Side-chain changes in an antibody Fv against a Salibacter KTSC domain-containing protein

Target sequence: MRIIKTIPNENFTVTIFDMNEKYVVKLEGGSIEQSYKVSKDGFSGVEELEEMLDDEFYDNAIKEHIALHDNLKKSYGRLKKKSST

Starting antibody, heavy-chain and light-chain variable domains: VH: EVQLVESGAEVKKPGASVKVSCKASGYTSTYYYIHWVRQAPGQRLEWMGWILTYDGETKYSQKFQDRVTITRDTSASTAYMELSSLRSEDTAIYYCARAIPYFSSGYFPYTPNLIDYWGQGTLVTVSS VL: QSALTQPASVSGSPGQSITISCTGTSSDVGGFYYVSWFQQHPGKAPKLMLYDVSKRPSGVSSRFSGSKSGNTASLTISGLQAEDEADYYCSSDLSDNKWVFGGGTKLTVL

The two are predicted to dock like this:
């Protein structure tokens, strides 16, 4: 798996990987990582994949990232409340 | 540059309602929070609630939840706070504050909701 | 929801270092909640000085530093200046996504 490109973004570290039959798009921020594996067959090249990663994609990715973090945060809160009893 | 501009000062009688506006500019994403925080004269900051401008989700302080309603108009980049059944002890400066998602500070535990800019405040005076 | 506990006032002379404490009241604070610090000059809105316990936003002097131990966070101002005279508030985000502020500390520079 090789890094093809790093895309500037305000909220995430965004990296595209080459993985034989697939592109892999990683969005990293804090304790949460989103990984999107897509077939190369769907694209003429990495440039077309980048076009798919538009503003709406990133806004929704922010929403999902917060939801994943919130699940972890609430679970930690429940654990710590048990410890205080 | 990020700016939060609140509506002008208000004078109200007990039992009335007040609606304060907060217009945000200098931030193009719809994915941010607006918090409302009040400060009575010479007193501490007191959190009232927030709204996520993306979808309108709200969270309220237990103290205010029966009297406060926070709303937004996404097309105007404006949030609103309405406080009902006003009392003299509601005399305060009402601040709005923006918070943005923040993921880069490190690992759990952290918050993705960072308050970074404040409005100038709106004085609401409740007197008979 | 109870305020976080801060001393009502602290004072120092120009060039000294001072520390303001912020103590949580929750038994589940054990590293879960993080602290932001806000500076408020008279008649002005608060300004973010520190977040994530110890991180500084762009444009905030390195004289401002933060730490946390157990249930207590600390704001330290080194090389104290007259302009540092203000009220200082800590805040924390809670596990249910509610927020709380400290009671505030008046810093006087003598």
């Amino acid at each position: 798996m090789r890094i093809i490109k790093t895309i500037p973004n305000e909220n995430f570290t965004v990296t595209i990987f080459d993985m034989n039959e697939k592109y892999v798009v990683k969005l990293e921020g804090g304790s949460i990582e989103q990984s999107y594996k897509v077939s190369k067959d769907g694209f003429s090249g990495v440039e077309e994949l980048e076009e798919m990663l538009d503003d709406e994609f990133y806004d929704n990715a922010i929403k999902e990232h917060i939801a994943l973090h919130d699940n972890l945060k609430k679970s930690y809160g429940r654990l710590k409340k048990k410890s205080s009893t | 540059e990020v700016q939060l501009v609140e509506s002008g000062a208000e004078v109200k009688k007990p039992g009335a309602s007040v609606k304060v506006s907060c217009k945000a500019s200098g931030y193009t994403s719809t994915y941010y929070y607006i918090h409302w925080v009040r400060q009575a004269p010479g007193q501490r900051l007191e959190w009232m609630g927030w709204i996520l401008t993306y979808d309108g989700e709200t969270k309220y302080s237990q103290k205010f939840q029966d009297r406060v309603t926070i709303t937004r108009d996404t097309s105007a980049s404006t949030a609103y706070m309405e406080l009902s059944s006003l009392r003299s002890e509601d005399t305060a400066i009402y601040y709005c504050a923006r918070a943005i998602p923040y993921f880069s500070s490190g690992y759990f535990p952290y918050t993705p909701n960072l308050i970074d800019y404040w409005g100038q405040g709106t004085l609401v005076t409740v007197s008979s | 929801q109870s305020a976080l506990t801060q001393p009502a006032s602290v004072s120092g002379s120009p060039g000294q270092s001072i520390t303001i404490s912020c103590t949580g009241t929750s038994s589940d604070v054990g590293g879960f909640y993080y602290v932001s610090w806000f500076q408020q000059h008279p008649g002005k809105a608060p300004k973010l000085m520190l977040y994530d316990v110890s991180k500084r936003p762009s444009g905030v002097s390195s004289r401002f530093s933060g730490s946390k131990s157990g249930n207590t966070a600390s704001l330290t101002i080194s090389g104290l200046q007259a302009e540092d005279e203000a009220d200082y508030y800590c805040s924390s985000d809670l596990s249910d996504n509610k927020w709380v502020f400290g009671g505030g500390t008046k810093l006087t520079v003598l």

The site on the target comprised a helical face running from Asp55 to Tyr76, plus the strand and loop residues Glu10 to Phe12 and Gly29 to Ser31. Residues are numbered sequentially along each chain, not by an antibody scheme. All structures and binding effects here are model predictions, so experiments might show otherwise. Each variant was built on, and compared with, the best design so far, called the incumbent.

1. The heavy-chain Gly106Ile and Thr111Ile variant, modelled with the target, was seemingly a stronger binder than the start and became the incumbent. In CDR-H3, Thr111 had made no steady contact, whereas Ile111 packed against target Ile66 and His69, plausibly a good setting for a hydrophobic side chain. Ile106 made no lasting contact. The pose also shifted: heavy-chain Arg98 gained a salt bridge to target Glu10, while light-chain Asp93 lost its bridge to target Lys73.

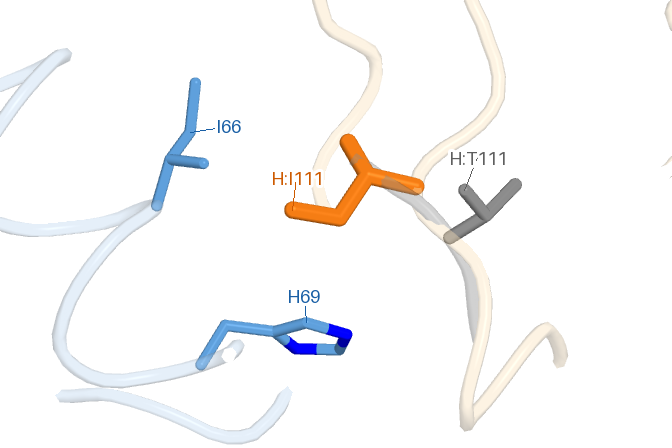
Heavy-chain Thr111Ile beside target Ile66 and His69, with the old side chain gray, the new one orange and target residues blue. In every panel, a dashed line is a polar contact in that particular model; the text counts only contacts that most of the models share.

2. Heavy-chain Tyr27Ala, Ser105Tyr and Phe108Asn were predicted to be strongly affinity-lowering. No reliable pose emerged. In the incumbent, Tyr27 of CDR-H1 had rested on target Glu10, Ser105 on target Ser31, and Phe108 on target His69, Leu72, Lys73 and Tyr76. Losing both aromatic contacts may have hurt, as may the added bulk at 105.

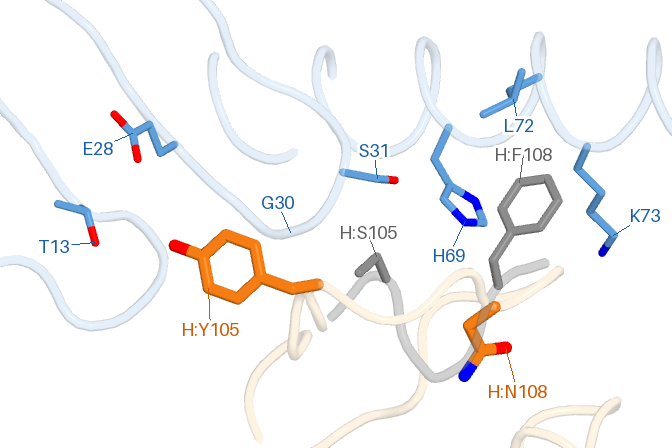
Heavy-chain Phe108Asn and Ser105Tyr, with target residues including Ser31, His69, Leu72 and Lys73.

3. With heavy-chain Thr30Val, Tyr110Met and Ile111Glu, the antibody was predicted to bind far less tightly than the incumbent. Its placement was uncertain. Valine lacks the hydroxyl with which Thr30 had hydrogen-bonded to target Asp59, and glutamate would put a charge against target Ile66. Tyr110 had only grazed the target, so it probably had less to lose.

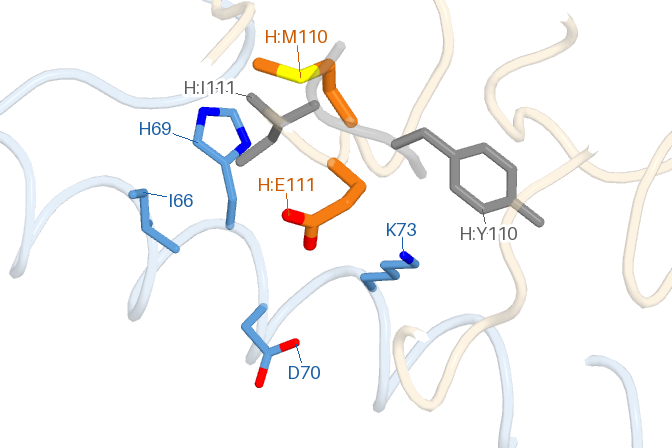
Heavy-chain Tyr110Met and Ile111Glu near target Ile66, His69, Asp70 and Lys73.

4. Incorporating heavy-chain Ser29Gly, Tyr110Glu and Asn113Leu was predicted to boost affinity, and all three were carried forward. Glu110 replaced a glancing contact with a salt bridge to target Lys73, a likely contributor. Gly29 gave up the serine's hydrogen bond to target Asp59, but nearby heavy-chain Tyr31 gained packing and a backbone hydrogen bond there. Neither residue at 113 made steady contact.

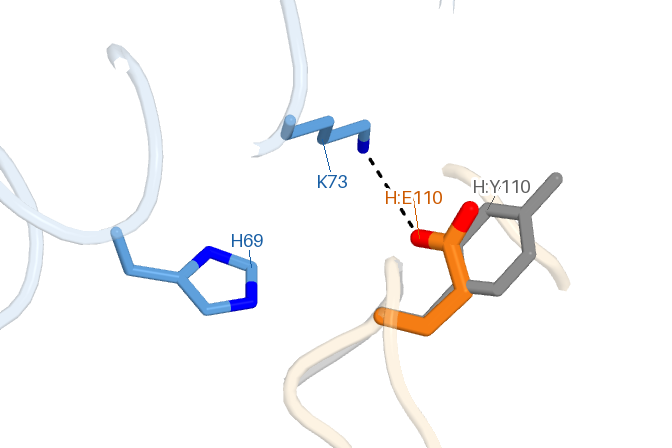
Heavy-chain Tyr110Glu with target His69 and Lys73.

5. Heavy-chain Tyr54Ala, Phe103Met and Ile111Leu left the predicted hold on the target much looser. The model could not settle on a pose. Tyr54, in CDR-H2, had lain against target Asp59 and Lys63 and hydrogen-bonded to Asn60, which alanine's side chain cannot do. Phe103 had nestled among target Asn11, Phe12, Gly29, His65 and Ile66, where flexible methionine may be a poor substitute for a flat ring.

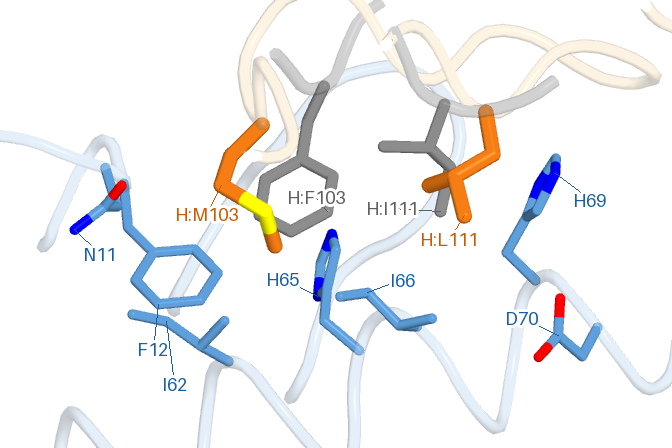
Heavy-chain Phe103Met and Ile111Leu, with target residues including Asn11, Phe12, His65, Ile66 and His69.

6. In the heavy-chain Tyr54Phe, Phe108Val and Ile111Leu variant, the modelled hold was much weaker. Phe54 kept the packing but, lacking a hydroxyl, lost the bond to target Asn60. Val108 only brushed the helix where phenylalanine had covered target Leu72, Lys73 and Tyr76. Leu111 retained isoleucine's partners, so the other two changes looked likelier causes.

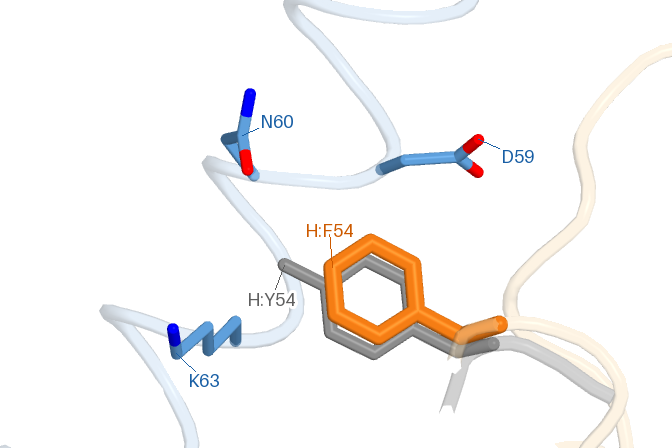
Heavy-chain Tyr54Phe with target Asp59, Asn60 and Lys63.

7. The heavy-chain Tyr27Arg, Phe103Ser and Asp116Asn variant was seemingly a far weaker binder in the model. It had no dependable pose. Arginine at 27 and the removal of Asp116's charge might both have suited the nearby target Glu10. Serine, however, would leave the Phe103 niche largely empty, which probably outweighed any benefit.

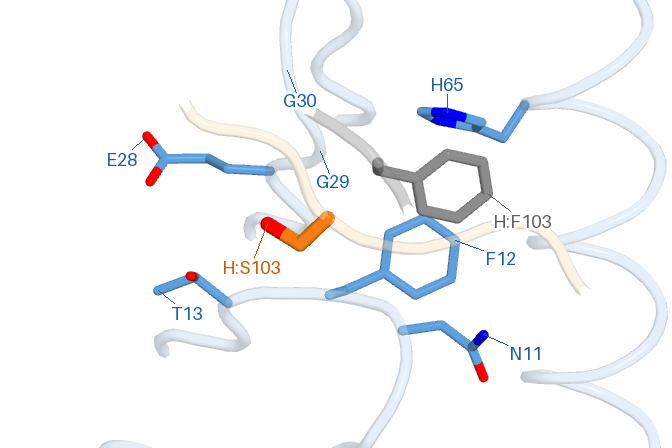
Heavy-chain Phe103Ser, with target residues including Asn11, Phe12, Gly29 and His65.

8. Heavy-chain Tyr31Asn, Phe103Pro and Ile111Pro were computed to be sharply affinity-lowering. No trustworthy complex resulted. Tyr31 had spanned target Asp59, Ile62, Lys63 and Ile66, so all three changes removed side chains that had packed on Ile66. The prolines may also have distorted CDR-H3.

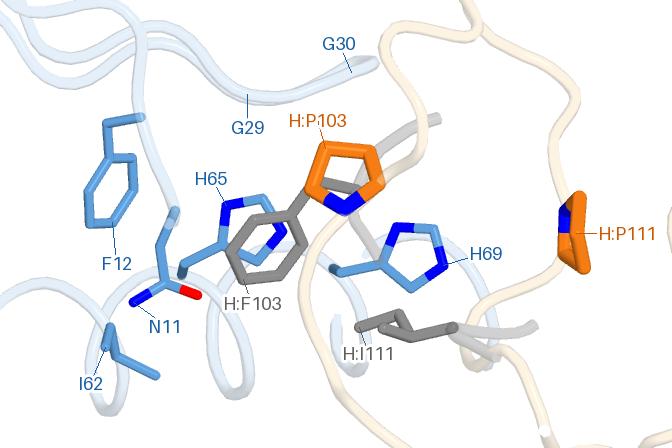
Heavy-chain Phe103Pro and Ile111Pro, with target residues including Phe12, Gly29, His65 and His69.

9. The complex carrying heavy-chain Tyr54Leu, Ser105Glu and Ile111Arg was predicted to be far less tight than the incumbent's. Leu54 kept only the contact with target Lys63. Glu105 lost serine's contact with target Gly30, and Arg111 left target Ile66 and His69. The pose moved and several CDR-H1 contacts disappeared, which a new salt bridge from heavy-chain Asp55 to target Lys63 apparently could not offset.

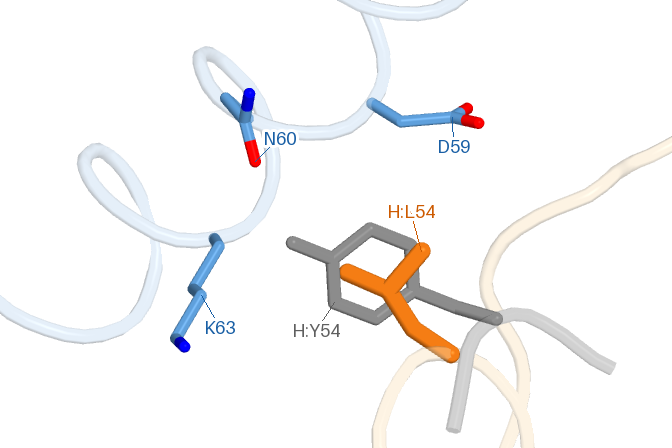
Heavy-chain Tyr54Leu with target Asp59, Asn60 and Lys63.

10. Introducing heavy-chain Arg98Lys, Phe103His and Ile111Ser was predicted to reduce affinity greatly. The binding mode was unresolved. Lysine preserved the charge that had paired with target Glu10, so suspicion fell more on the other changes, which put smaller, more polar groups at two hydrophobic contacts.

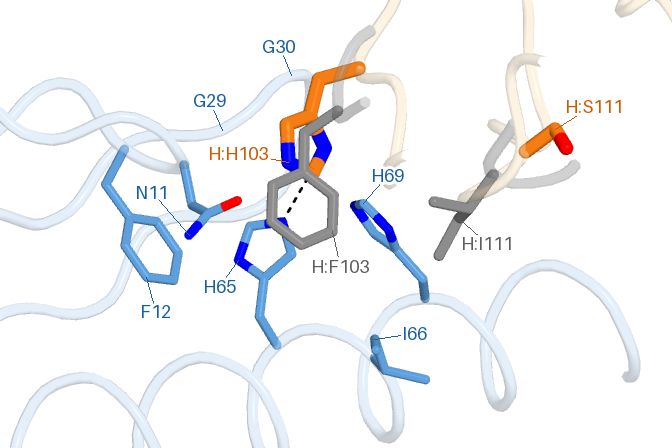
Heavy-chain Phe103His and Ile111Ser, with target residues including Phe12, His65, Ile66 and His69.

11. Heavy-chain Ala99Gly, Pro109Thr and Asp116Ser left the predicted hold tighter, making this the new incumbent. Ser116 removed a negative charge close to target Glu10, plausibly easing repulsion. Thr109 kept proline's packing on target Tyr76 but not on Lys73, and the backbone hydrogen bond to target His69 passed from heavy-chain position 109 to Phe108. Position 99 had no steady contact before or after.

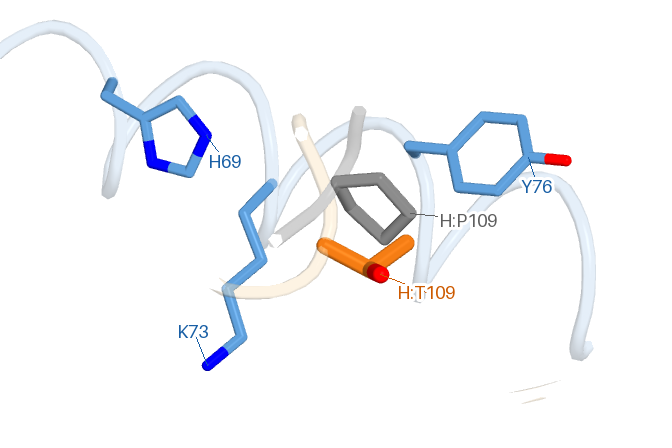
Heavy-chain Pro109Thr with target His69, Lys73 and Tyr76.

12. With heavy-chain Thr30Asn, Phe103Thr and Ile111Trp, the computed hold was far weaker. No convincing pose was found. Asparagine may not have reproduced Thr30's bonding to target Asp59, threonine was probably too small to replace Phe103, and tryptophan may have been too bulky against target Ile66 and His69.

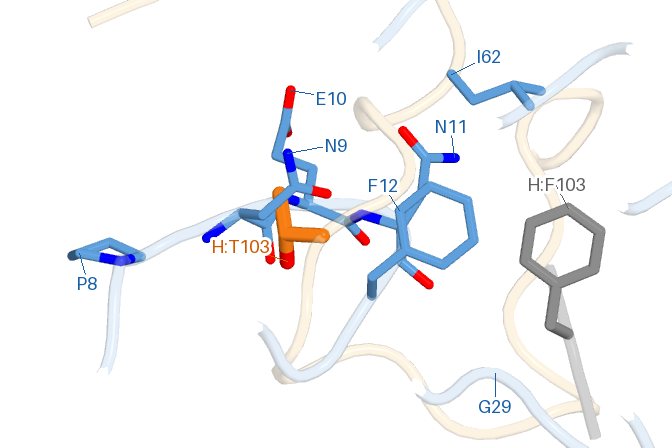
Heavy-chain Phe103Thr, laid onto the earlier design's pose, with target residues including Asn11, Phe12, Gly29 and Ile62.

13. The modelled heavy-chain Arg98Ser, Ile100Val and Tyr107Asp variant was seemingly a weaker binder. Ser98 lost the salt bridge to target Glu10, although Val100 still packed on that residue as isoleucine had. Asp107 lost the tyrosine's backbone hydrogen bond to target His69, and heavy-chain Thr28 let go of target Asp55. These lost polar contacts could account for the decline.

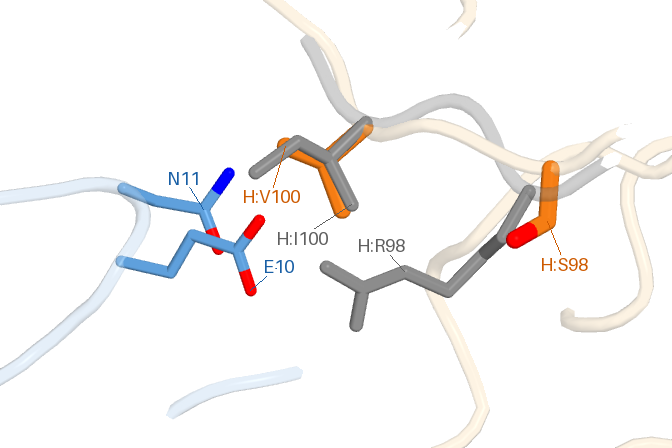
Heavy-chain Ile100Val and Arg98Ser with target Glu10 and Asn11.

14. Heavy-chain Tyr54Pro, Arg98Asn and Thr109Arg came out as strongly affinity-lowering in the prediction. The pose was too uncertain to read. Proline removed the ring and hydroxyl that had met target Asp59, Asn60 and Lys63, and asparagine could not form a salt bridge to target Glu10. Arg109, replacing a contact with target Tyr76, might also have been repelled by target Lys73.

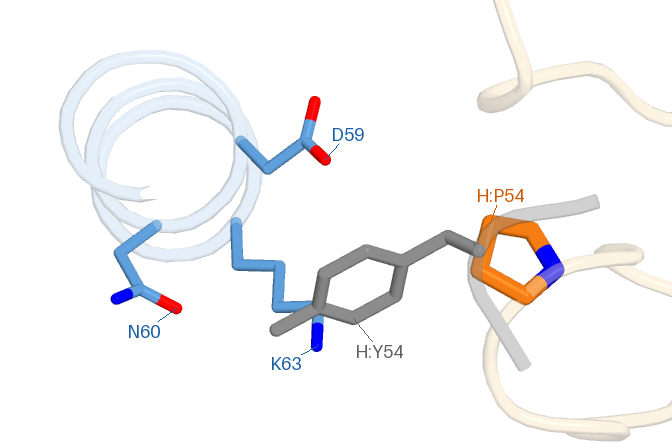
Heavy-chain Tyr54Pro with target Asp59, Asn60 and Lys63.

15. The antibody with heavy-chain Thr28Val, Ser105Lys and Ile111Arg was predicted to bind much less tightly than the incumbent. Val28 traded a hydrogen bond to target Asp55 for simple packing, while Lys105 touched target Gly30 as serine had. Arg111 again failed to engage target Ile66 and His69, suggesting that a long, charged side chain did not suit that patch.

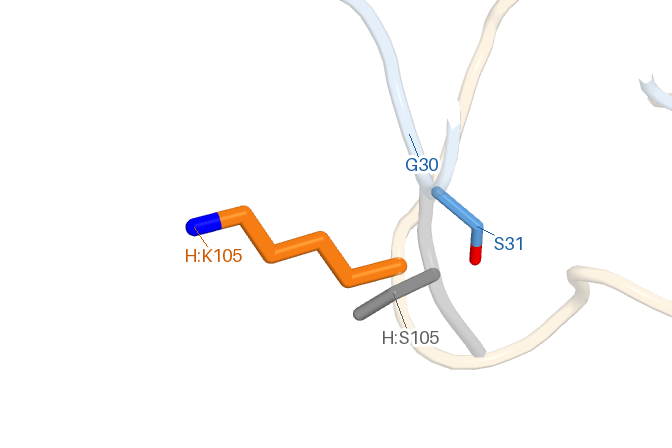
Heavy-chain Ser105Lys with target Gly30 and Ser31.

16. Incorporating heavy-chain Tyr27Trp with light-chain Asp96Gly and Trp99Tyr was predicted to boost affinity, and the changes were kept. Their own contacts did not explain this: Trp27, like the tyrosine, only skimmed target Glu10, and neither CDR-L3 position made steady contact before or after. Any effect may have been indirect. Heavy-chain Pro101, Ser105 and Tyr107 gained contacts with target Ile66, Ser31 and Leu72 respectively, while heavy-chain Phe108 and Thr109 each lost one.

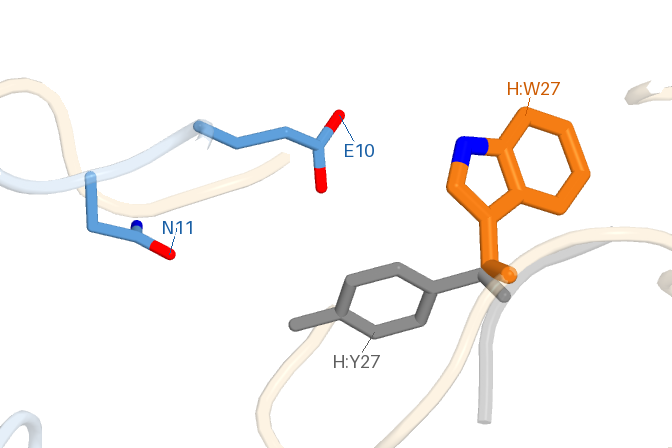
Heavy-chain Tyr27Trp with target Glu10 and Asn11.

Variant 16 was the overall best, combining the changes from variants 1, 4, 11 and 16. It had a confidently modelled interface and was predicted to bind far better than the start.

Final sequence: VH: EVQLVESGAEVKKPGASVKVSCKASGWTGTYYYIHWVRQAPGQRLEWMGWILTYDGETKYSQKFQDRVTITRDTSASTAYMELSSLRSEDTAIYYCARGIPYFSSIYFTEIPLLISYWGQGTLVTVSS VL: QSALTQPASVSGSPGQSITISCTGTSSDVGGFYYVSWFQQHPGKAPKLMLYDVSKRPSGVSSRFSGSKSGNTASLTISGLQAEDEADYYCSSDLSGNKYVFGGGTKLTVL

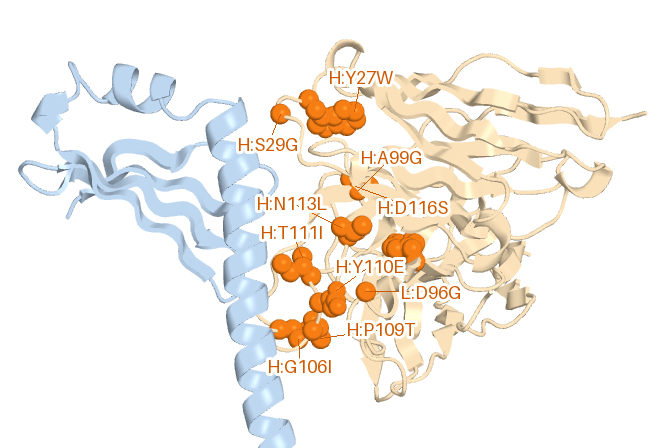
The whole final complex, with the target pale blue, the antibody pale orange and side chains that differ from the start as orange spheres.

No change was tested alone, so this target's preferences are inferences. The predictions favored a heavy-chain interface built around target Ile66, with Tyr31, Phe103 and Ile111 supplying aromatic or aliphatic packing. Every variant replacing Phe103 lost a reliable pose, and none replacing Ile111 improved. Farther along the helix, heavy-chain Tyr107 and Phe108 provided rings against target Leu72 and Tyr76.

Around that core, the predictions favored hydroxyl-bearing heavy-chain Thr30 and Tyr54 for target Asp59 and Asn60. Target Glu10 appeared to suit heavy-chain Arg98 opposite it and a neutral residue at 116. Heavy-chain Glu110 arrived with a salt bridge to target Lys73, though that was not among the final design's main contacts. On this evidence, the things to avoid are smaller or polar replacements for the aromatic anchors, charge or proline at heavy-chain 111, and loss of the polar partners for target Glu10, Asp59 and Asn60.